Design review of a nanobody against a Micromonospora HEAT repeat protein

The target was a HEAT repeat domain-containing protein from Micromonospora.

Target sequence: MRRHDPQAKEDGFHLLLPHAADHIDELIAEFAHERHDHGLRCWLLELIGEARSPQALPVLTEQLHSGDESLRSGAAKGLEQLDIKQARQELWKARASGLID

Starting nanobody, numbered sequentially rather than by an antibody scheme: QVQLVESGGGSVQAGGSLRLSCAASGYTGSFADMGWFRQAPGKEREGVAALDTRDGTTYYADSVKGRFTVSLDNAKNTVYLQMNSLKPEDTALYYCAATLAGGPLSIDEDDFFYWGQGTQVTVSA

Co-folded model of the target and the binder:
Amino acid sequence: MRRHDPQAKEDGFHLLLPHAADHIDELIAEFAHERHDHGLRCWLLELIGEARSPQALPVLTEQLHSGDESLRSGAAKGLEQLDIKQARQELWKARASGLID
Amino acid sequence: QVQLVESGGGSVQAGGSLRLSCAASGYTGSFADMGWFRQAPGKEREGVAALDTRDGTTYYADSVKGRFTVSLDNAKNTVYLQMNSLKPEDTALYYCAATLAGGPLSIDEDDFFYWGQGTQVTVSA
Repeated sequence: MRRHDPQAKEDGFHLLLPHAADHIDELIAEFAHERHDHGLRCWLLELIGEARSPQALPVLTEQLHSGDESLRSGAAKGLEQLDIKQARQELWKARASGLID
Repeated sequence: QVQLVESGGGSVQAGGSLRLSCAASGYTGSFADMGWFRQAPGKEREGVAALDTRDGTTYYADSVKGRFTVSLDNAKNTVYLQMNSLKPEDTALYYCAATLAGGPLSIDEDDFFYWGQGTQVTVSA
């Protein structure tokens, strides 16, 4: 059983956060196809942001445009944590257009 | 960065067939959904077909069911639209669309984040 499995309990998520970068491809894939469980989607997006991986830039950028406030907020936090030029540019554009505060 | 490029549009007589392709690039992962939309002159853009890239589930507009088939080449992030038994009312600019992560599969354009430039399909009587 993989420890960063999206079904892991909240306490298990906190124990898995330091390992998110090791599994970034898998986390992105699970987020992409988890269509129904809102809480799990938010936890997966948080882990994706914690990985601080440039691979996450496209999915974090897309979620800035989500109709869901929690996913938009998680995406903005993830882009701030990534803190590369392209992530800062996406945050700036989203703020300039009023998409996020 | 992410780009969608359509091809395969053209002119055909009613009853004919065309196959559209949409190649996705600029993303190393897989898209969650890929789909096709169309816009006829003077009308709003409407969903035609969509596909879940993980399990192959498809969704079709009622107006194209049985005539159009959406499919995916998993290895290439390329989606196809096989259009058979074409009618003059199928004349439109056809757009490919994609999203990296989303909710339930739909043909609602608001659920798609990436869009191609479109390829023209013209069906003469």

Nothing was measured in a lab; every structure and outcome here was a computed prediction.

The first trial was Y27K+G102A. In the binder's CDR1, Tyr27 rested against target Pro58, while Gly102 in CDR3 only grazed the region around target Arg35. The variant was predicted to underperform the starting design, which remained the reference. Ala102 formed backbone hydrogen bonds with target Ala32 and Arg41, but Lys27 found no steady partner. A flexible, charged chain was probably a poor substitute for a ring against proline.

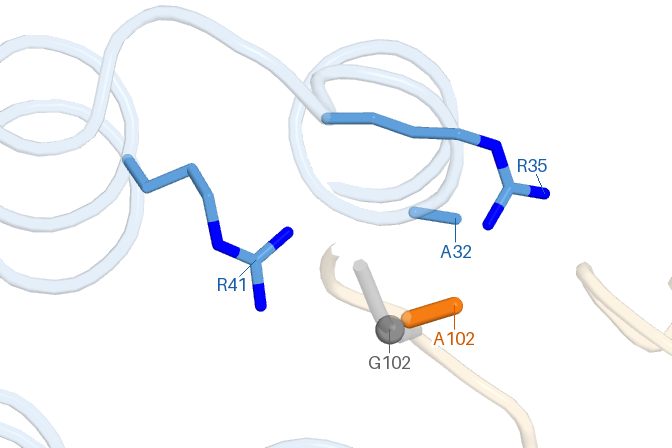
G102A beside target Ala32, Arg35 and Arg41, with the old side chain gray, the new one orange and target residues blue. These views use one predicted model apiece and draw its polar contacts as dashes; some don't hold up in repeat predictions, and the text doesn't count them.

Next came F31E+G103A+L105Y. The binder's Phe31 and Leu105 brushed target His33 and Arg35 respectively, and the Gly103 backbone hydrogen-bonded to that arginine. The predicted interface became far weaker, and the model could not place the binder reliably. Altered loop shapes were a possible cause, but no swap could be singled out.

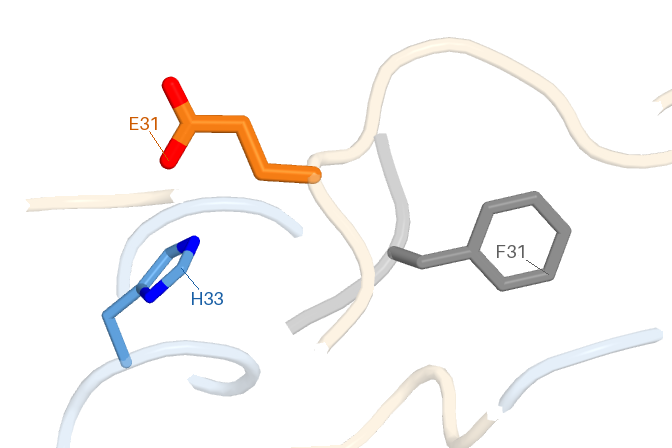
F31E near target His33, overlaid on the reference pose.

Trial 3 was T53S+L100V+G102A. Binder Thr53, in CDR2, skimmed target His33, Leu100 lay against target Pro58, Val59 and Glu62, and Gly102 made only glancing contact. The variant was expected to be less able to bind. Ser53 and Val100 preserved the old contacts. Ala102 pressed against target His33 and Arg35, while binder Ala32 and Ala101 lost backbone hydrogen bonds to target Arg35 and Gln63 respectively. Having appeared in two setbacks, the added methyl at 102 was a suspect.

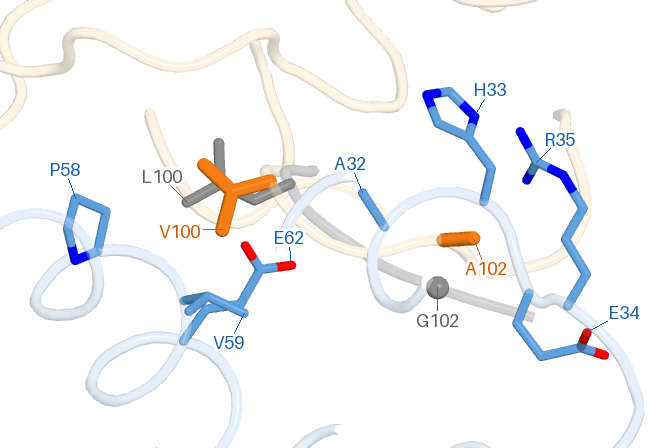
L100V and G102A with target Ala32, His33, Arg35, Pro58, Val59 and Glu62.

F31L+A32L+A101Q replaced the binder's lightly engaged Phe31 and two alanines. Binder Ala32 touched target Ala32 and bonded through its backbone to target Arg35. Binder Ala101 sat against target Phe31 and Ala32, with backbone bonds to Glu62 and Gln63. On the prediction, I called this a heavy loser for binding. No dependable pose emerged, perhaps because two close-fitting side chains had been enlarged at once.

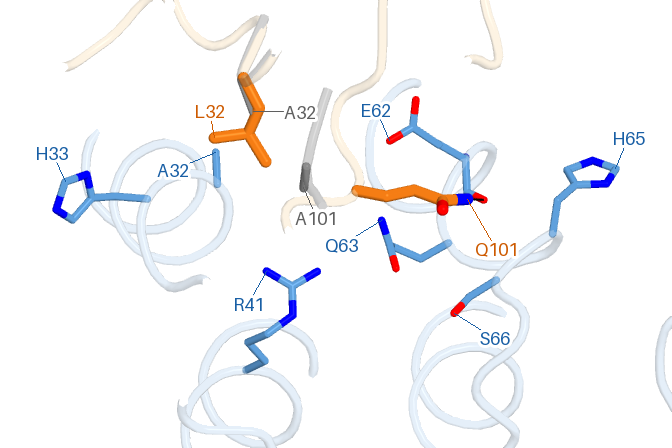
A101Q and A32L among target Ala32, His33, Arg41, Glu62 and Gln63.

M34L+D55S+A101K changed the same Ala101, along with binder Met34 and Asp55, neither of which had a steady target contact. Grafting these swaps onto the reference improved its predicted grip, and the variant became the new reference. Lys101 traded the alanine's contacts for a backbone bond to target Arg41, while Leu34 and Ser55 stayed out of contact. Elsewhere, binder Thr53 bonded to target His33, and binder Val2 and Tyr114 reached target Pro58. The binder seemed to have settled differently, though which swap helped was unclear.

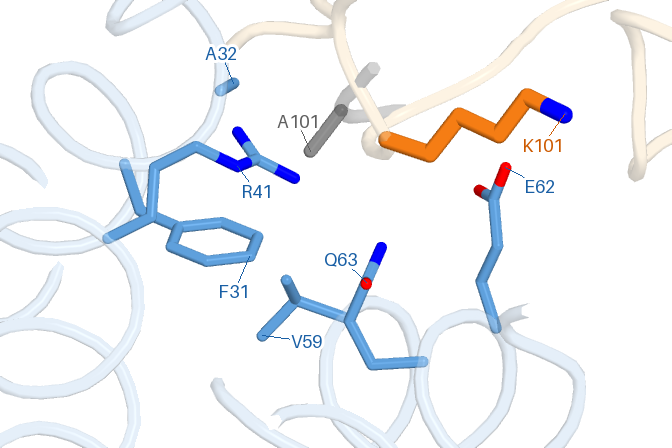
A101K with target Phe31, Ala32, Arg41, Val59, Glu62 and Gln63.

Y27F+G103S removed the hydroxyl from the binder ring lying on target Pro58 and gave a side chain to the glycine bonded to target Arg35. Predicted affinity came out behind the reference. Both contacts survived, so they did not explain the decline.

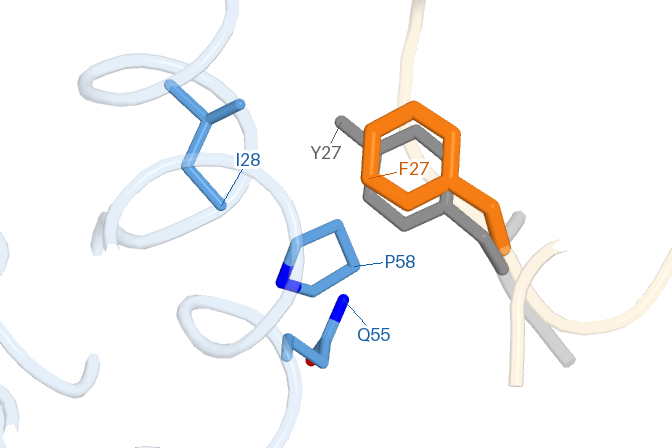
Y27F beside target Ile28, Gln55 and Pro58.

Trial 7 was Y27F+D33N+R54K. Besides Tyr27 on target Pro58, it changed binder Asp33, salt-bridged to target Arg35, and binder Arg54, which paired with target Glu30 and leaned on His33. The variant was predicted to underperform the reference by a wide margin, with no trustworthy placement. Asparagine lacks aspartate's charge and lysine lacks arginine's broad bonding group, so weakened ion pairs were a plausible cause.

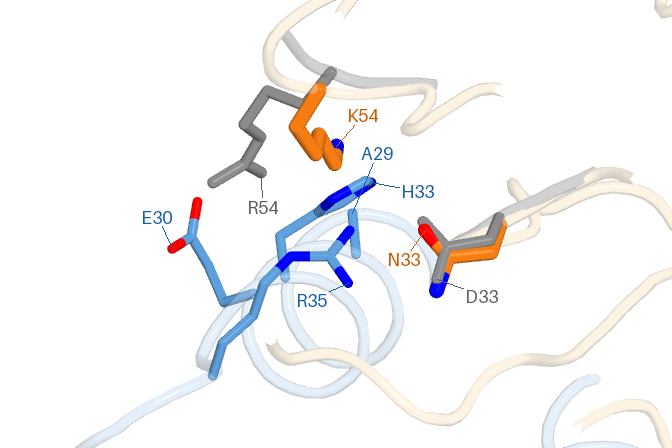
R54K and D33N, overlaid on the reference pose, with target Ala29, Glu30, His33 and Arg35.

G29Y+K101A enlarged a CDR1 glycine that grazed target Gln55 and reverted the lysine whose backbone bonded to target Arg41. The modelled interface became stronger, and both swaps were carried forward. Tyr29 lay against target Asp25, Ile28 and Gln55, hydrogen-bonding to Asp25 and Gln55, while Ala101 recovered its original contacts. Tyrosine offers both a broad ring and a polar tip, which probably suited this mixed patch, although the reversion may also have helped.

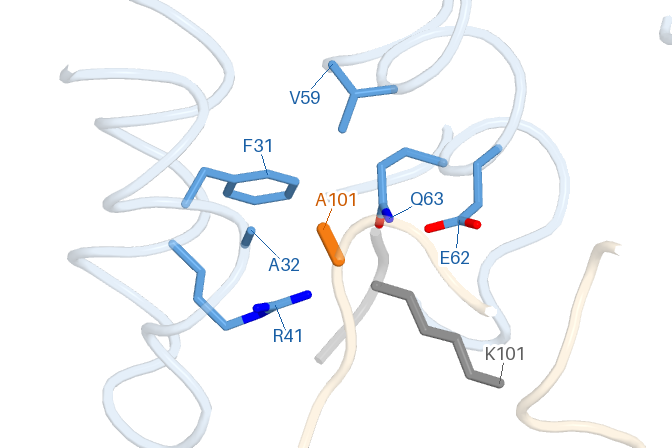
K101A with target Phe31, Ala32, Arg41, Val59, Glu62 and Gln63.

T99S+L100V+D108N fell entirely in the binder's CDR3. Thr99 hydrogen-bonded to target Glu62, Leu100 touched target Pro58 and Glu62, and Asp108 had no steady partner. The variant was expected to be better able to bind and became the reference. Ser99 kept the hydrogen bond, Val100 added target Val59, and Asn108 stayed out of contact. Binder Asp52 gained a bond to target His33 and binder Arg54 salt-bridged to target Glu30, although Ala101 gave up some contacts. Smaller side chains may have let the loop seat better, but L100V had also been part of a setback in trial 3.

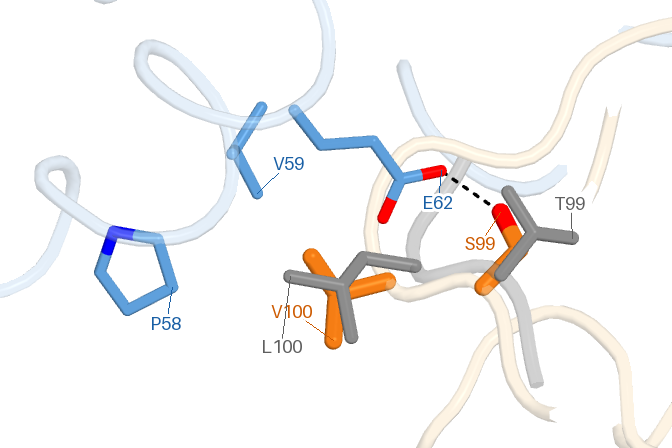
L100V and T99S against target Pro58, Val59 and Glu62.

Trial 10 was D52S+F113H. Binder Asp52 held target Arg35 by a salt bridge and His33 by a hydrogen bond, while binder Phe113 covered target Thr61, Glu62 and His65. I rated it a large predicted loss for binding. The model found no convincing arrangement. Serine could not supply the charge, and histidine offered a smaller, more polar ring; either could have mattered.

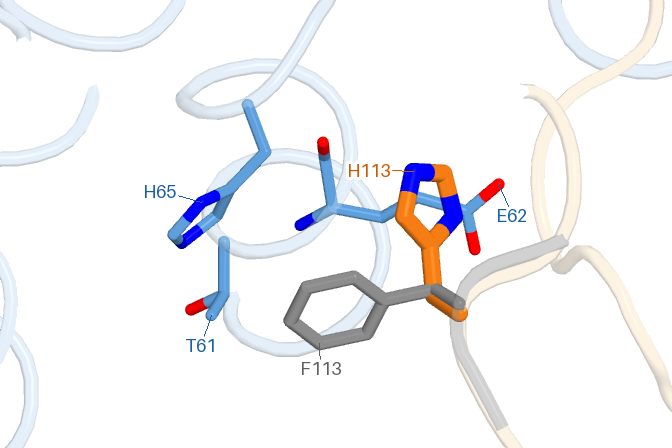
F113H, overlaid on the reference pose, with target Thr61, Glu62 and His65.

Y29L+F31Y+A32E changed three CDR1 residues: Tyr29 on the target's Asp25 patch, Phe31 near target His33, and Ala32 against target Ala32. Adding these swaps greatly loosened the predicted grip and left the pose uncertain. Leucine could not reproduce the tyrosine's hydrogen bond, and glutamate may have been too large and charged for the alanine's site.

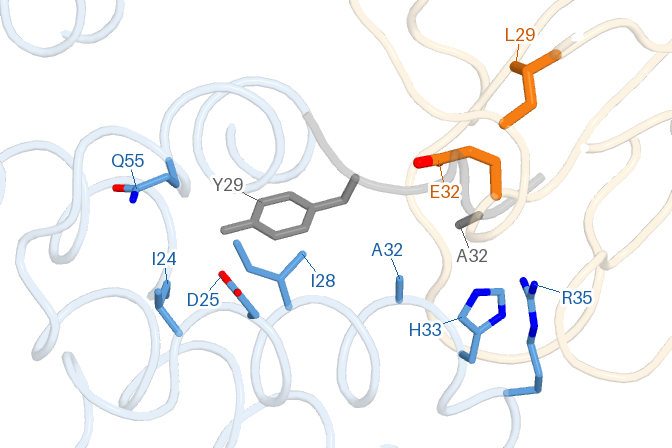
Y29L and A32E, overlaid on the reference pose, with target Asp25, Ile28, Ala32, Arg35 and Gln55.

In D52E+A101V+G103E, all three binder side chains grew. Asp52 had engaged target His33 and Arg35, Ala101 target Arg41, Glu62 and Gln63, and Gly103 target Arg35. Computed affinity fell behind the reference. Glu52 kept its salt bridge but lost the His33 bond, Val101 reached target Phe31 and Val59 but lost the Arg41 bond, and Glu103 added a salt bridge to Arg41. The new contacts apparently did not make up for a disturbed fit.

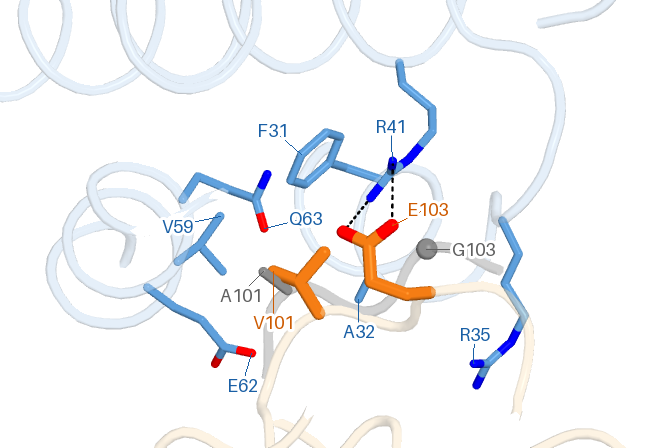
A101V and G103E with target Phe31, Arg35, Arg41, Val59, Glu62 and Gln63.

A32R+D52S+G102D altered the binder's Ala32 and Asp52, both bonded to target Arg35, and Gly102, which passed lightly by it. The variant was predicted to fall far short of the reference and could not be positioned with confidence. The likely costs were a lost salt bridge and crowding at two formerly small residues.

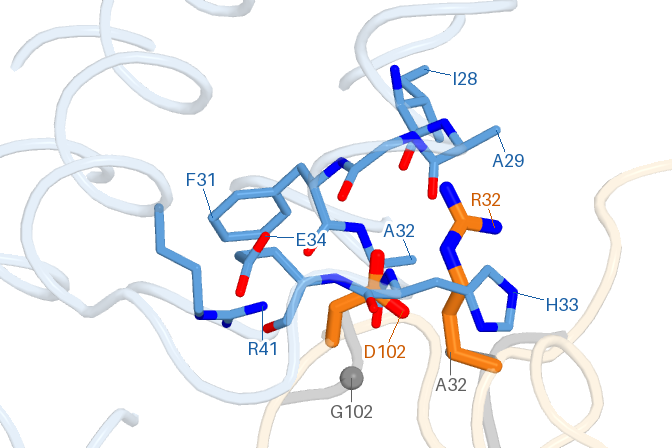
G102D and A32R, overlaid on the reference pose, with target Phe31, Ala32, His33, Glu34 and Arg41.

D33E+R54H+P104L replaced binder Asp33 and Arg54, salt-bridged to target Arg35 and Glu30 respectively, and Pro104, which skimmed Arg35. The predicted interface became much weaker. Glu33 and Leu104 only brushed Arg35, His54 kept contact with target His33 but not Glu30, and binder Asp52 lost its His33 bond. Glutamate retained the charge yet lost the bridge, suggesting that side-chain length mattered at 33.

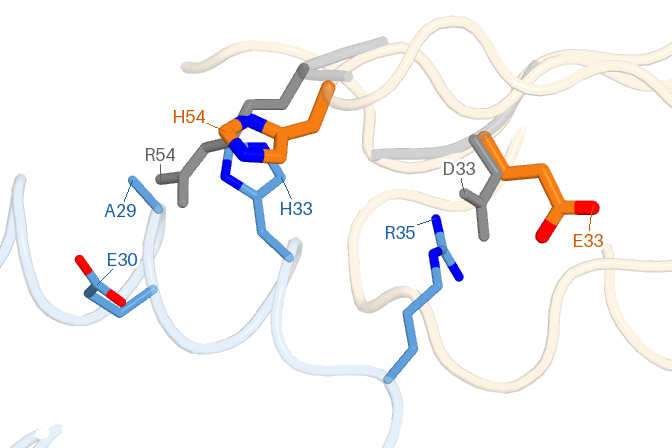
R54H and D33E with target Ala29, Glu30, His33 and Arg35.

Y29F+S99T+P104E changed binder Tyr29, bonded to target Asp25, Ser99, bonded to target Glu62, and Pro104 at the edge of target Arg35. The variant was expected to be far less able to bind, and no reliable pose was found. Thr99 had been tolerated earlier, so the missing tyrosine hydroxyl or the loss of proline's loop constraint seemed likelier causes.

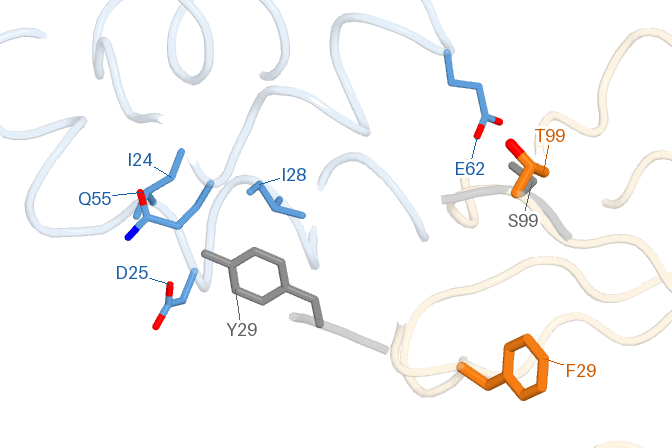
Y29F and S99T, overlaid on the reference pose, with target Asp25, Ile28, Gln55 and Glu62.

A32L+D33T replaced the binder alanine that touched target Ala32 and bonded to Arg35, together with the aspartate paired with that arginine. I judged it a major loser for predicted binding. Leu32 still touched target Ala32 but lost the backbone bond, and Thr33 hardly reached Arg35. Binder Asp52 lost its bond to target His33 and Arg54 its bridge to target Glu30. New contacts from binder Val2 and Tyr114 to target Pro58 suggested that the binder had shifted toward that side without recovering the loss.

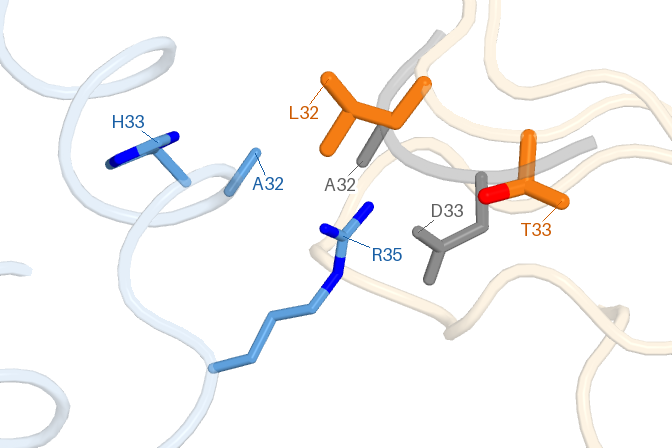
A32L and D33T with target Ala32, His33 and Arg35.

The best design came from trial 9 and carried G29Y+M34L+D55S+T99S+L100V+D108N. It was predicted to bind far better than the start, with a confidently modelled interface.

Final sequence: QVQLVESGGGSVQAGGSLRLSCAASGYTYSFADLGWFRQAPGKEREGVAALDTRSGTTYYADSVKGRFTVSLDNAKNTVYLQMNSLKPEDTALYYCAASVAGGPLSINEDDFFYWGQGTQVTVSA

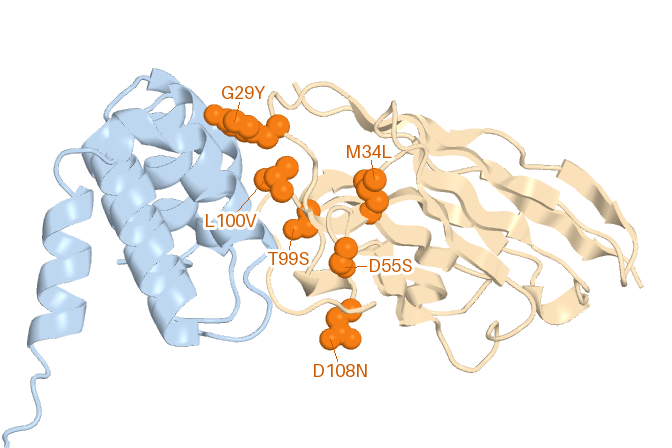
The final complex, with the target pale blue, the binder pale orange and side chains that differ from the start as orange spheres.

The predictions favored a binder that surrounded target Arg35 with aspartates at 33 and 52 and backbone bonds from 32 and 103, with Arg54 reaching target Glu30 and His33. They favored aromatic residues elsewhere: Tyr29 on target Asp25, Ile28 and Gln55, Tyr27 on target Pro58, and Phe113 on target Thr61, Glu62 and His65. Around target Glu62, the best binder used a small hydroxyl residue at 99, a compact hydrophobe at 100 and alanine at 101, although lysine was tolerated there. The changes to avoid were neutralizing or lengthening either aspartate, replacing Arg54, Pro104 or those aromatics, and enlarging Ala32, Gly102 or Gly103. Every trial combined swaps, so these preferences were inferred from patterns and none was established alone.